# Changing a nanobody against a UPF0033 domain

The target is a UPF0033 domain-containing protein from Gammaproteobacteria.

Target sequence: MKIDAIGLICPEPIMLLHKAIHESDSGQIIELIATDPAAKKDVEKFCEFLCHQLISFEKKDDQLIFRIKKK

Starting nanobody, numbered sequentially along the chain: QVQLQESGGGLVQAGGSLRLTCALSERSSDIIALGWFRQPPGKEREFVASLFVILGILHYTDSVKGRFTISRDNAENTLYLQMNSLKTEDTAVYYCAAAQLIRGRSPYIETYWGQGTQVTVSS

Backbone model:
Amino acid sequence: MKIDAIGLICPEPIMLLHKAIHESDSGQIIELIATDPAAKKDVEKFCEFLCHQLISFEKKDDQLIFRIKKK
Amino acid sequence: QVQLQESGGGLVQAGGSLRLTCALSERSSDIIALGWFRQPPGKEREFVASLFVILGILHYTDSVKGRFTISRDNAENTLYLQMNSLKTEDTAVYYCAAAQLIRGRSPYIETYWGQGTQVTVSS
């Protein structure tokens, strides 16, 4: 599942991520693409609070690309 | 910025129950998530339970599922952790935490922690 959060600012990327995780099955991978610089720290905090695994983070040009595994 | 104060810890025998309380200094729509964490002796702080405020979604670490219940009293601005069927492995300092949206020109999410309350489960 992919989430396009390009151009969205805090807290919108996190709210989309949370909704996608809620709609996913355990073990599924969610990819989030964001441009808000705060998204890296926010995603990390959210994974800690929701006990989900942040598998990877990549910065490509002005995009932040996250892969999250639903516990 | 929200401030958090835990209470309700203490010494209890295995199989017993305790209810932890976390008082929040403000009732803000910008609080996105609330949670309980614990730090067992000699270990790193670990996740216990969380409440995602907008959707009311609850999460629990596997070792406490069916025994612990996180809940919120919005009128009293209070977060609870009801701990039943306590085990010696539940011995830890318990912390409440909040993820709060900090508004402004560049909004971000910050985590705030209480000071902790000791829970000791004796065999």

All structures and binding changes here are computed predictions, not laboratory observations.

## 1. Gly35→Leu/Tyr108→His/Ile109→Phe

In the starting binder, CDR1 Gly35 grazes target Phe49, and CDR3 Tyr108 grazes target Cys10, Ala38 and Asp42. Ile109 packs against target Cys10, Ile14 and Asp42, and its backbone hydrogen-bonds to Asp42.

The model says these changes greatly weaken the interface. It finds no reliable binding arrangement. Extra bulk at 35 or 109 may cause crowding, but we cannot single out a cause. The starting design remains our baseline.

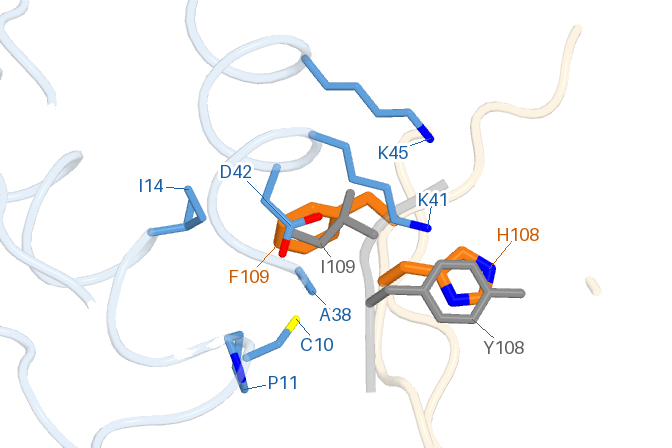
Ile109→Phe/Tyr108→His near target Cys10, Ile14 and Asp42, with old side chains gray, new ones orange and target residues blue. These views use one predicted model apiece and draw its polar contacts as dashes; the text goes by what most predictions agree on, which may be fewer bonds.

## 2. Ala33→Tyr

The binder's Ala33, in CDR1, touches only target Phe49.

In terms of predicted binding, Ala33→Tyr makes the binder far superior to the baseline, which it replaces. The tyrosine packs against the target's helical residues His18, Phe46, Phe49 and Leu50, and hydrogen-bonds to His18. Its ring probably covers hydrophobic surface beyond alanine's reach while offering a polar tip. Elsewhere, binder Ile109 and Thr111 gain contact with target Lys45, and Ile57 leaves target His22.

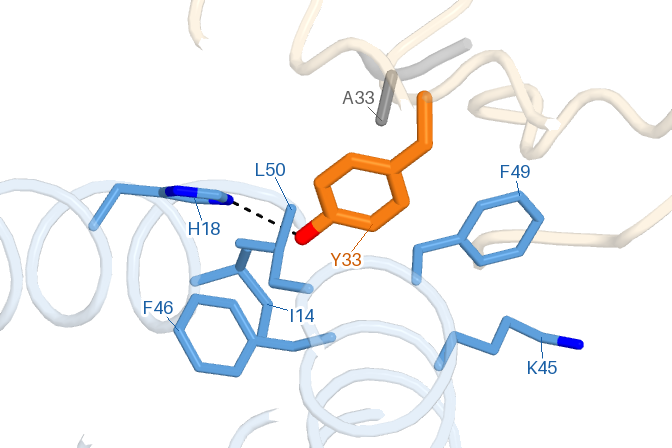
Ala33→Tyr among target His18, Phe46, Phe49 and Leu50.

## 3. Gly35→Arg/Ser50→Thr

Binder Gly35 lies at the edge of target Phe49. Ser50, in CDR2, packs against that residue and hydrogen-bonds to its backbone.

The pair appears highly detrimental to predicted binding, and we keep the baseline. No convincing complex emerges. Arginine adds length and charge, and threonine adds a branch, so either might fit poorly this close to the target's aromatic ring.

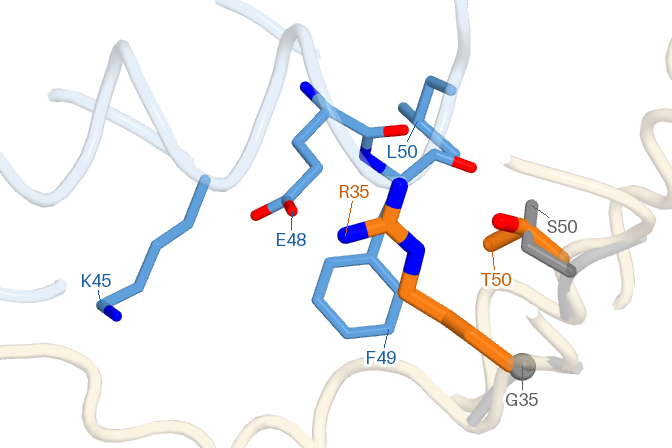
Ser50→Thr/Gly35→Arg laid onto the baseline's pose, near target Glu48, Phe49 and Leu50.

## 4. Tyr33→Asn/Pro107→Ser

Binder Tyr33 spans target His18, Phe46, Phe49 and Leu50, while CDR3 Pro107 rests on target loop residues Ile9 and Cys10.

Were the binder to take on both changes, the expected result would be a large loss of binding, so neither is kept. Asn33 still hydrogen-bonds to target His18 but packs only against Phe49, and Ser107 retains only target Cys10. The salt bridge from binder Asp62 to target Lys71 also disappears. Keeping the His18 bond does not rescue this candidate, which suggests that the lost packing matters.

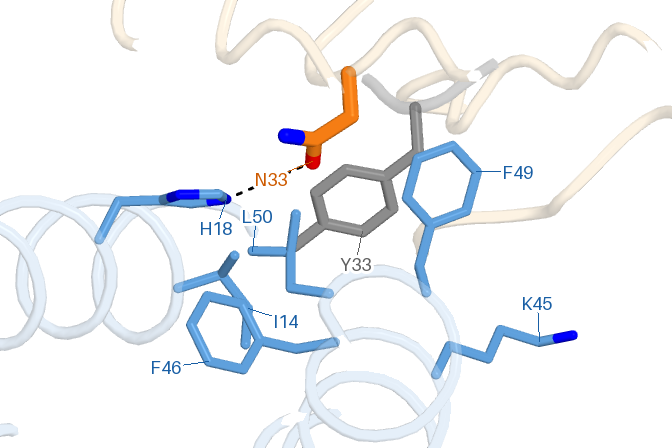
Tyr33→Asn beside target His18, Phe46, Phe49 and Leu50.

## 5. Ser50→Tyr

Here the binder's Ser50, which hydrogen-bonds to the backbone of target Phe49, changes alone.

Incorporating Ser50→Tyr is predicted to reduce affinity sharply, and the baseline stands. The model cannot place this candidate with confidence. Serine holds its hydroxyl close to the main chain, whereas tyrosine carries it beyond a large ring, probably too far out to make the same bond.

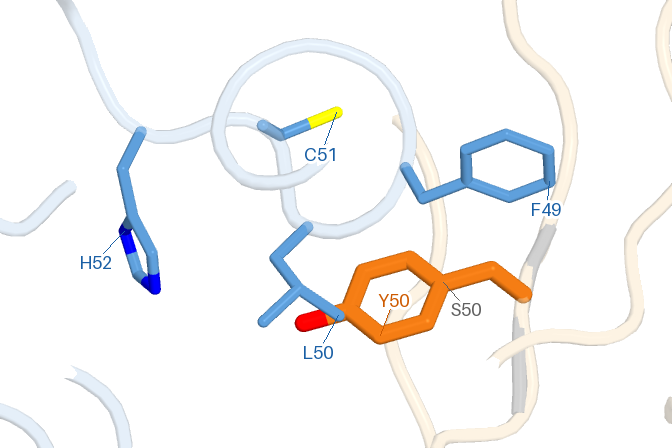
Ser50→Tyr superposed on the baseline's pose, beside target Phe49, Leu50 and Cys51.

## 6. Tyr33→Ala/Val53→Glu/Ile54→Ala

Binder Tyr33 covers the patch around target Phe46. In CDR2, Val53 has no lasting target contact, and Ile54 packs against target Met15.

The predicted verdict on this candidate is a severely impaired binder, which we discard. Ala33 reaches only target Phe49, Ala54 just brushes Met15, and Glu53 finds no partner. Binder Ile109 stops packing against target Lys45, and Thr111 loses its hydrogen bond to it. Shrinking two large side chains plausibly leaves too much hydrophobic surface uncovered.

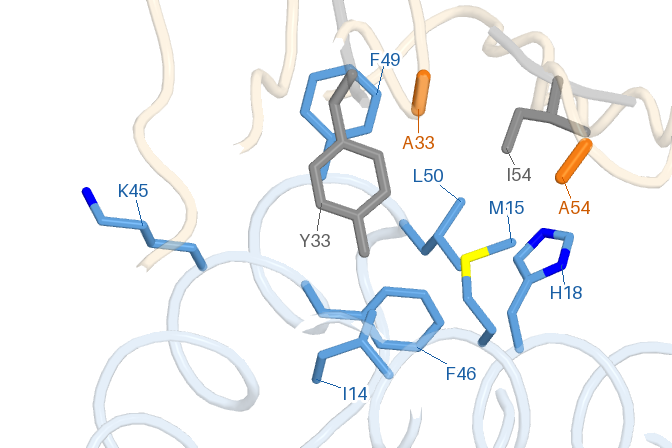
Tyr33→Ala/Ile54→Ala near target Met15, His18, Phe46 and Phe49.

## 7. Phe52→Tyr/Ile57→Thr

Both positions lie in the binder's CDR2. Phe52 packs against target His18, and Ile57 makes no steady contact.

The model says the pair strengthens the interface, making this candidate the baseline. Tyr52 still rests on target His18, and Thr57 remains unengaged, so the contacts do not explain the gain. Both changes add a hydroxyl, which may suit positions near solvent.

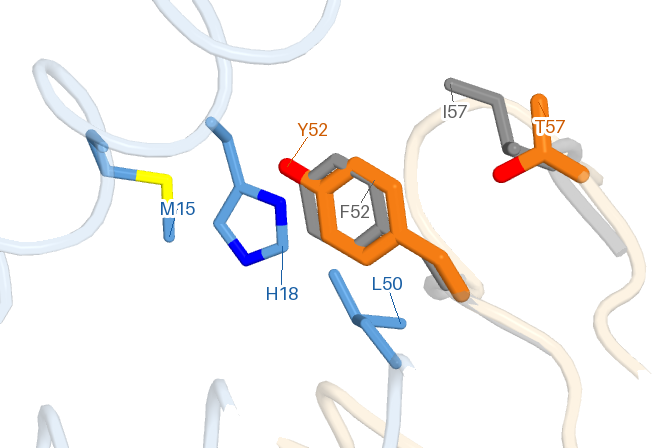
Phe52→Tyr/Ile57→Thr near target Met15, His18 and Leu50.

## 8. Leu55→Met/Leu101→Gly/Thr111→Ala

The binder's CDR2 Leu55 skims target His22. In CDR3, Leu101 packs against target Pro11, while Thr111 hydrogen-bonds to target Lys45 and touches Phe49.

For target binding, these changes presumably make the binder far inferior to the baseline, which we retain. Met55 and Gly101 have no stable contacts. Ala111 packs against target Lys45 and Phe49 but lacks the hydrogen bond. Losing leucine's cover over the nonpolar proline ring is one likely cost, and glycine may also loosen CDR3.

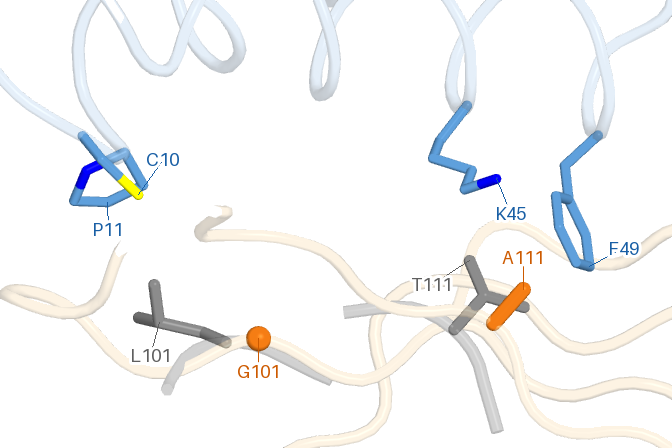
Thr111→Ala/Leu101→Gly with target Pro11, Lys45 and Phe49.

## 9. Ser29→Pro/Tyr33→Ala/Tyr108→Glu

In the binder's CDR1, Ser29 has no regular partner, while Tyr33 engages the patch around target His18 and Phe46. Tyr108 lightly touches target Cys10, Ala38 and Asp42.

This combination appears very harmful to modelled binding and is dropped. No dependable pose is found. Removing the ring at 33 reverses the gain of candidate 2, and Glu108 could repel target Asp42, though the effects cannot be separated.

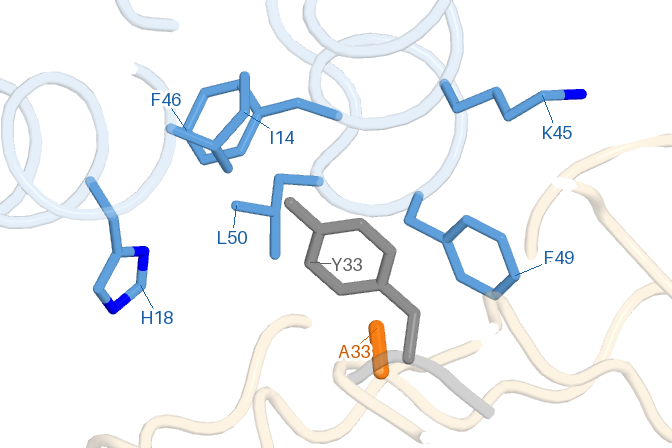
Tyr33→Ala with target His18, Phe46, Phe49 and Leu50.

## 10. Tyr52→Asn/Leu55→Asn/Glu110→Gln

Binder Tyr52 lies against target His18. Leu55 only grazes target His22, as CDR3 Glu110 does target Lys45.

Were the binder to adopt these changes, we would expect improved binding, so they enter the baseline. Asn52 packs against target Leu50, Asn55 makes no steady contact, and Gln110 still grazes target Lys45.

Neighbouring binder residues adjust too. Ile54 reaches target His18, and Ile109 gains a backbone hydrogen bond to target Lys45 while leaving Cys10. Thr111 trades its hydrogen bond to Lys45 for packing, and Ser50 stops packing against target Phe49 but keeps its bond. A smaller residue at 52 may let CDR2 settle differently, but the credit belongs to the whole set.

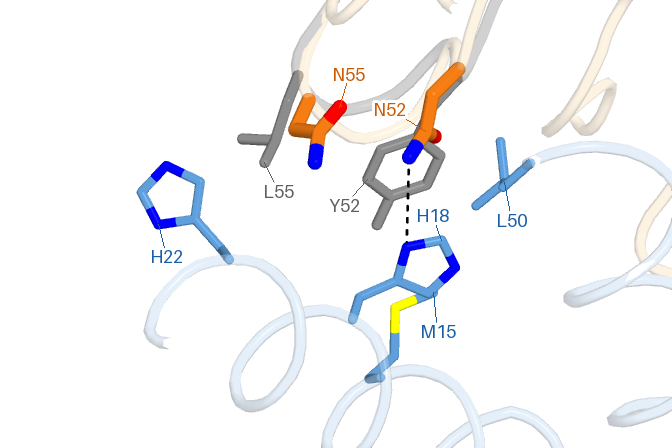
Tyr52→Asn/Leu55→Asn near target His18, His22 and Leu50.

## 11. Tyr33→Lys

Binder Tyr33 still hydrogen-bonds to target His18 and packs against His18, Phe46, Phe49 and Leu50.

Incorporating Tyr33→Lys is expected to cut affinity steeply, so tyrosine stays. No trustworthy complex is predicted. Lysine is long, but it lacks a flat aromatic face and would bring a charge into a mostly hydrophobic patch. This single change suggests that reach alone is insufficient.

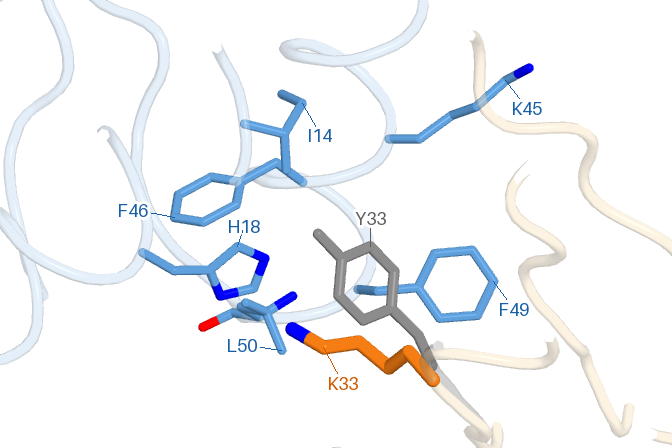
Tyr33→Lys overlaid on the baseline's pose, among target His18, Phe46, Phe49 and Leu50.

## 12. Tyr33→Gln/Ser50→Ala/Ile54→His

Binder Tyr33 and Ile54 both contact target His18, with Ile54 also covering Met15. Ser50 bonds to the backbone of target Phe49.

The computed verdict is a much poorer binder, and the baseline is unchanged. The model settles on no clear pose. Glutamine lacks the ring, alanine lacks the hydroxyl, and histidine is a more polar partner for methionine than isoleucine is. Any of these could contribute.

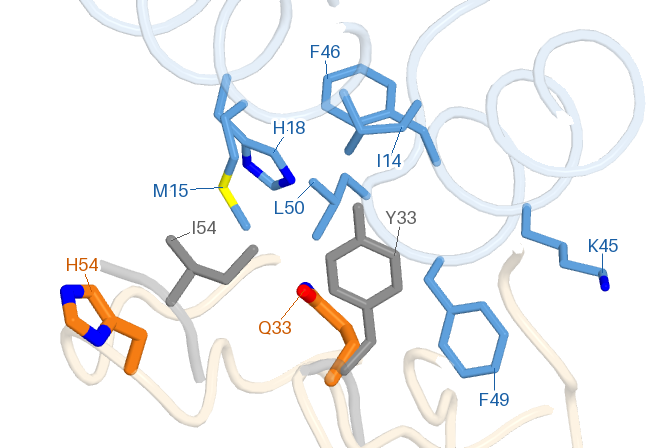
Tyr33→Gln/Ile54→His placed on the baseline's pose, near target Met15, His18 and Phe46.

## 13. Ser50→Val/Ala98→Gly/Thr111→Ser

All three binder residues meet target Phe49. Ser50 bonds to its backbone, CDR3 Ala98 brushes it, and Thr111 packs against both it and target Lys45.

The model says these changes weaken the interface considerably, and we leave them behind. The binder shifts, none of the new residues holds a steady contact, and binder His59 loses target Leu50. Valine cannot make serine's side-chain hydrogen bond, and the other two changes each remove a methyl group, probably loosening the grip around Phe49.

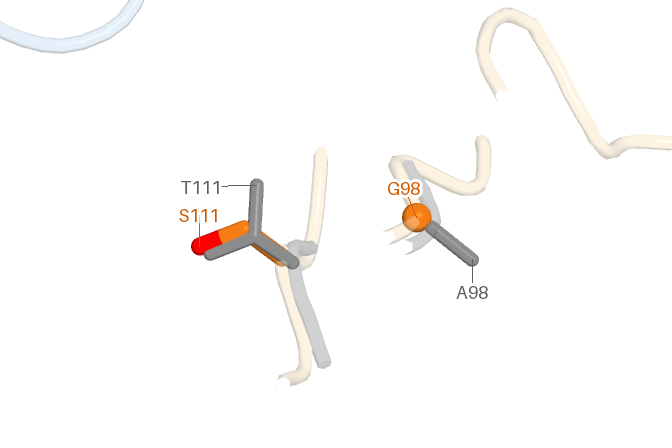
Thr111→Ser/Ala98→Gly, with the old binder laid onto the new pose and no target residue close enough to draw.

## 14. Tyr33→Ala/Asn52→Tyr/Gln100→Gly

Binder Tyr33 and Asn52 share target Leu50, with Tyr33 also reaching His18, Phe46 and Phe49. CDR3 Gln100 has no persistent contact.

In predicted binding, this candidate falls far below the baseline and is set aside. Its placement on the target is uncertain. An earlier baseline accommodated Tyr52, so losing Tyr33 is the stronger suspect, and a ring at 52 does not seem to replace it.

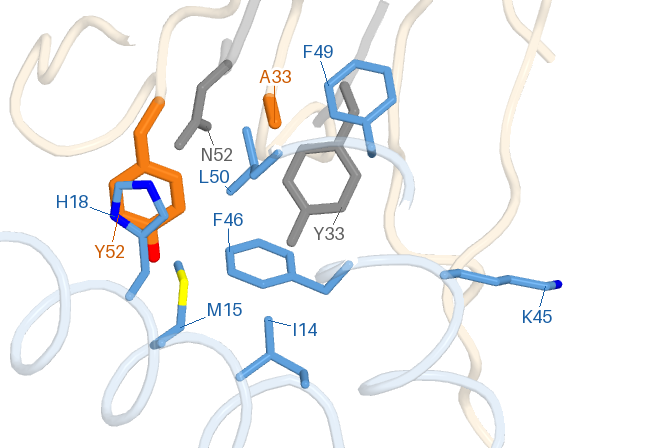
Tyr33→Ala/Asn52→Tyr near target His18, Phe46, Phe49 and Leu50.

## 15. Leu101→Asn/Ile109→Pro

Binder Leu101 covers target Pro11. Ile109 packs against the target's helical Asp42 and Lys45, and its backbone hydrogen-bonds to both.

The pair appears strongly detrimental to computed binding, and the baseline holds. No credible pose results. Proline has no backbone amide hydrogen to donate and restricts the loop's shape, so it may disrupt this bonding. Asparagine is also likely a poorer match than leucine for target Pro11.

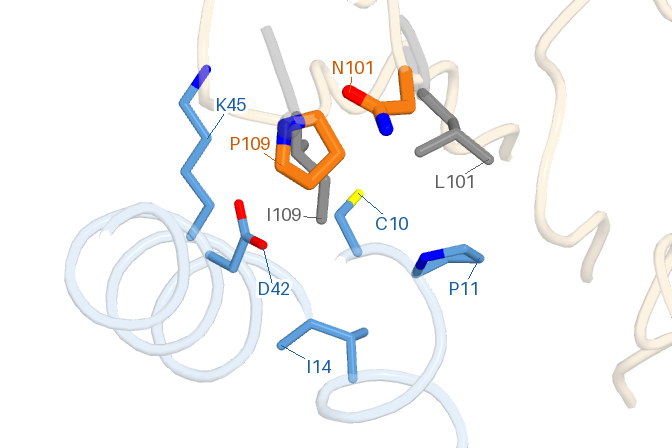
Ile109→Pro/Leu101→Asn with target Pro11, Asp42 and Lys45.

## 16. Ile54→Met/Tyr108→Lys/Thr111→Ile

Binder Ile54 packs against target Met15 and His18, and Thr111 against target Lys45 and Phe49. Tyr108 skims target Cys10, Ala38 and Asp42.

Were the binder to take on these changes, a major loss of binding would be expected, so we keep the baseline. The model offers no reliable complex to explain why. Isoleucine may be too large at 111, or losing the ring at 108 may unsettle CDR3.

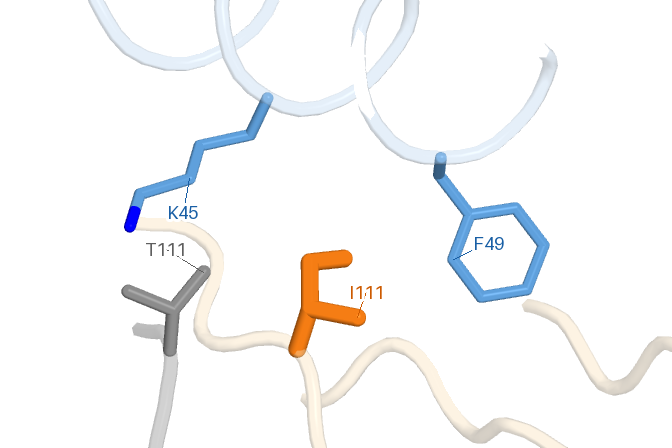
Thr111→Ile beside target Lys45 and Phe49.

## What the predictions favor

Candidate 10 is the best design, predicted to bind far better than the start, with a confidently modelled interface. Its net changes are Ala33→Tyr/Phe52→Asn/Leu55→Asn/Ile57→Thr/Glu110→Gln.

Final sequence: QVQLQESGGGLVQAGGSLRLTCALSERSSDIIYLGWFRQPPGKEREFVASLNVINGTLHYTDSVKGRFTISRDNAENTLYLQMNSLKTEDTAVYYCAAAQLIRGRSPYIQTYWGQGTQVTVSS

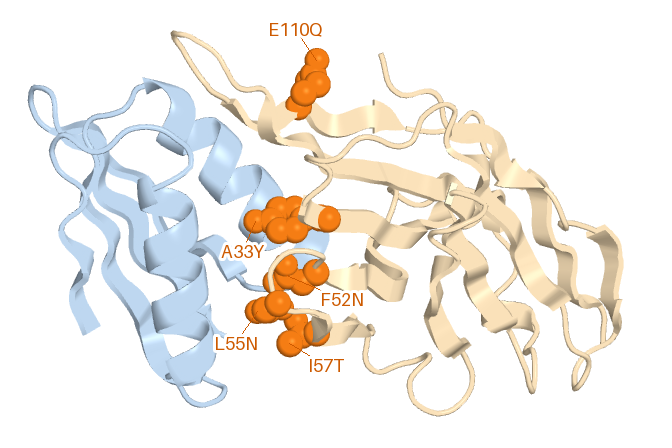
The final complex, with the target pale blue, the binder pale orange and side chains that differ from the start as orange spheres.

The interface centres on target Phe49, surrounded by the binder's framework Phe37 and Phe47 and its CDR3 Ala97, Ala99 and Thr111. The clearest preference is for tyrosine at binder position 33, covering the hydrophobic patch there while hydrogen-bonding to target His18. Beside it, the predictions favor a small hydroxyl-bearing Ser50 for the backbone of target Phe49.

Farther out, they favor nonpolar binder side chains: Ile54 on target Met15 and His18, Leu101 on Pro11, Pro107 on Cys10, and Ile109 with its backbone free to bond to Asp42 and Lys45. Polar residues suit binder positions 52, 55, 57 and 110. These preferences are less certain because they come from combined changes.

The predictions argue against replacing binder Tyr33 or Ser50 and, more tentatively, against bulk at 35, proline at 109, or trimming the side chains that cover the target's hydrophobic surface.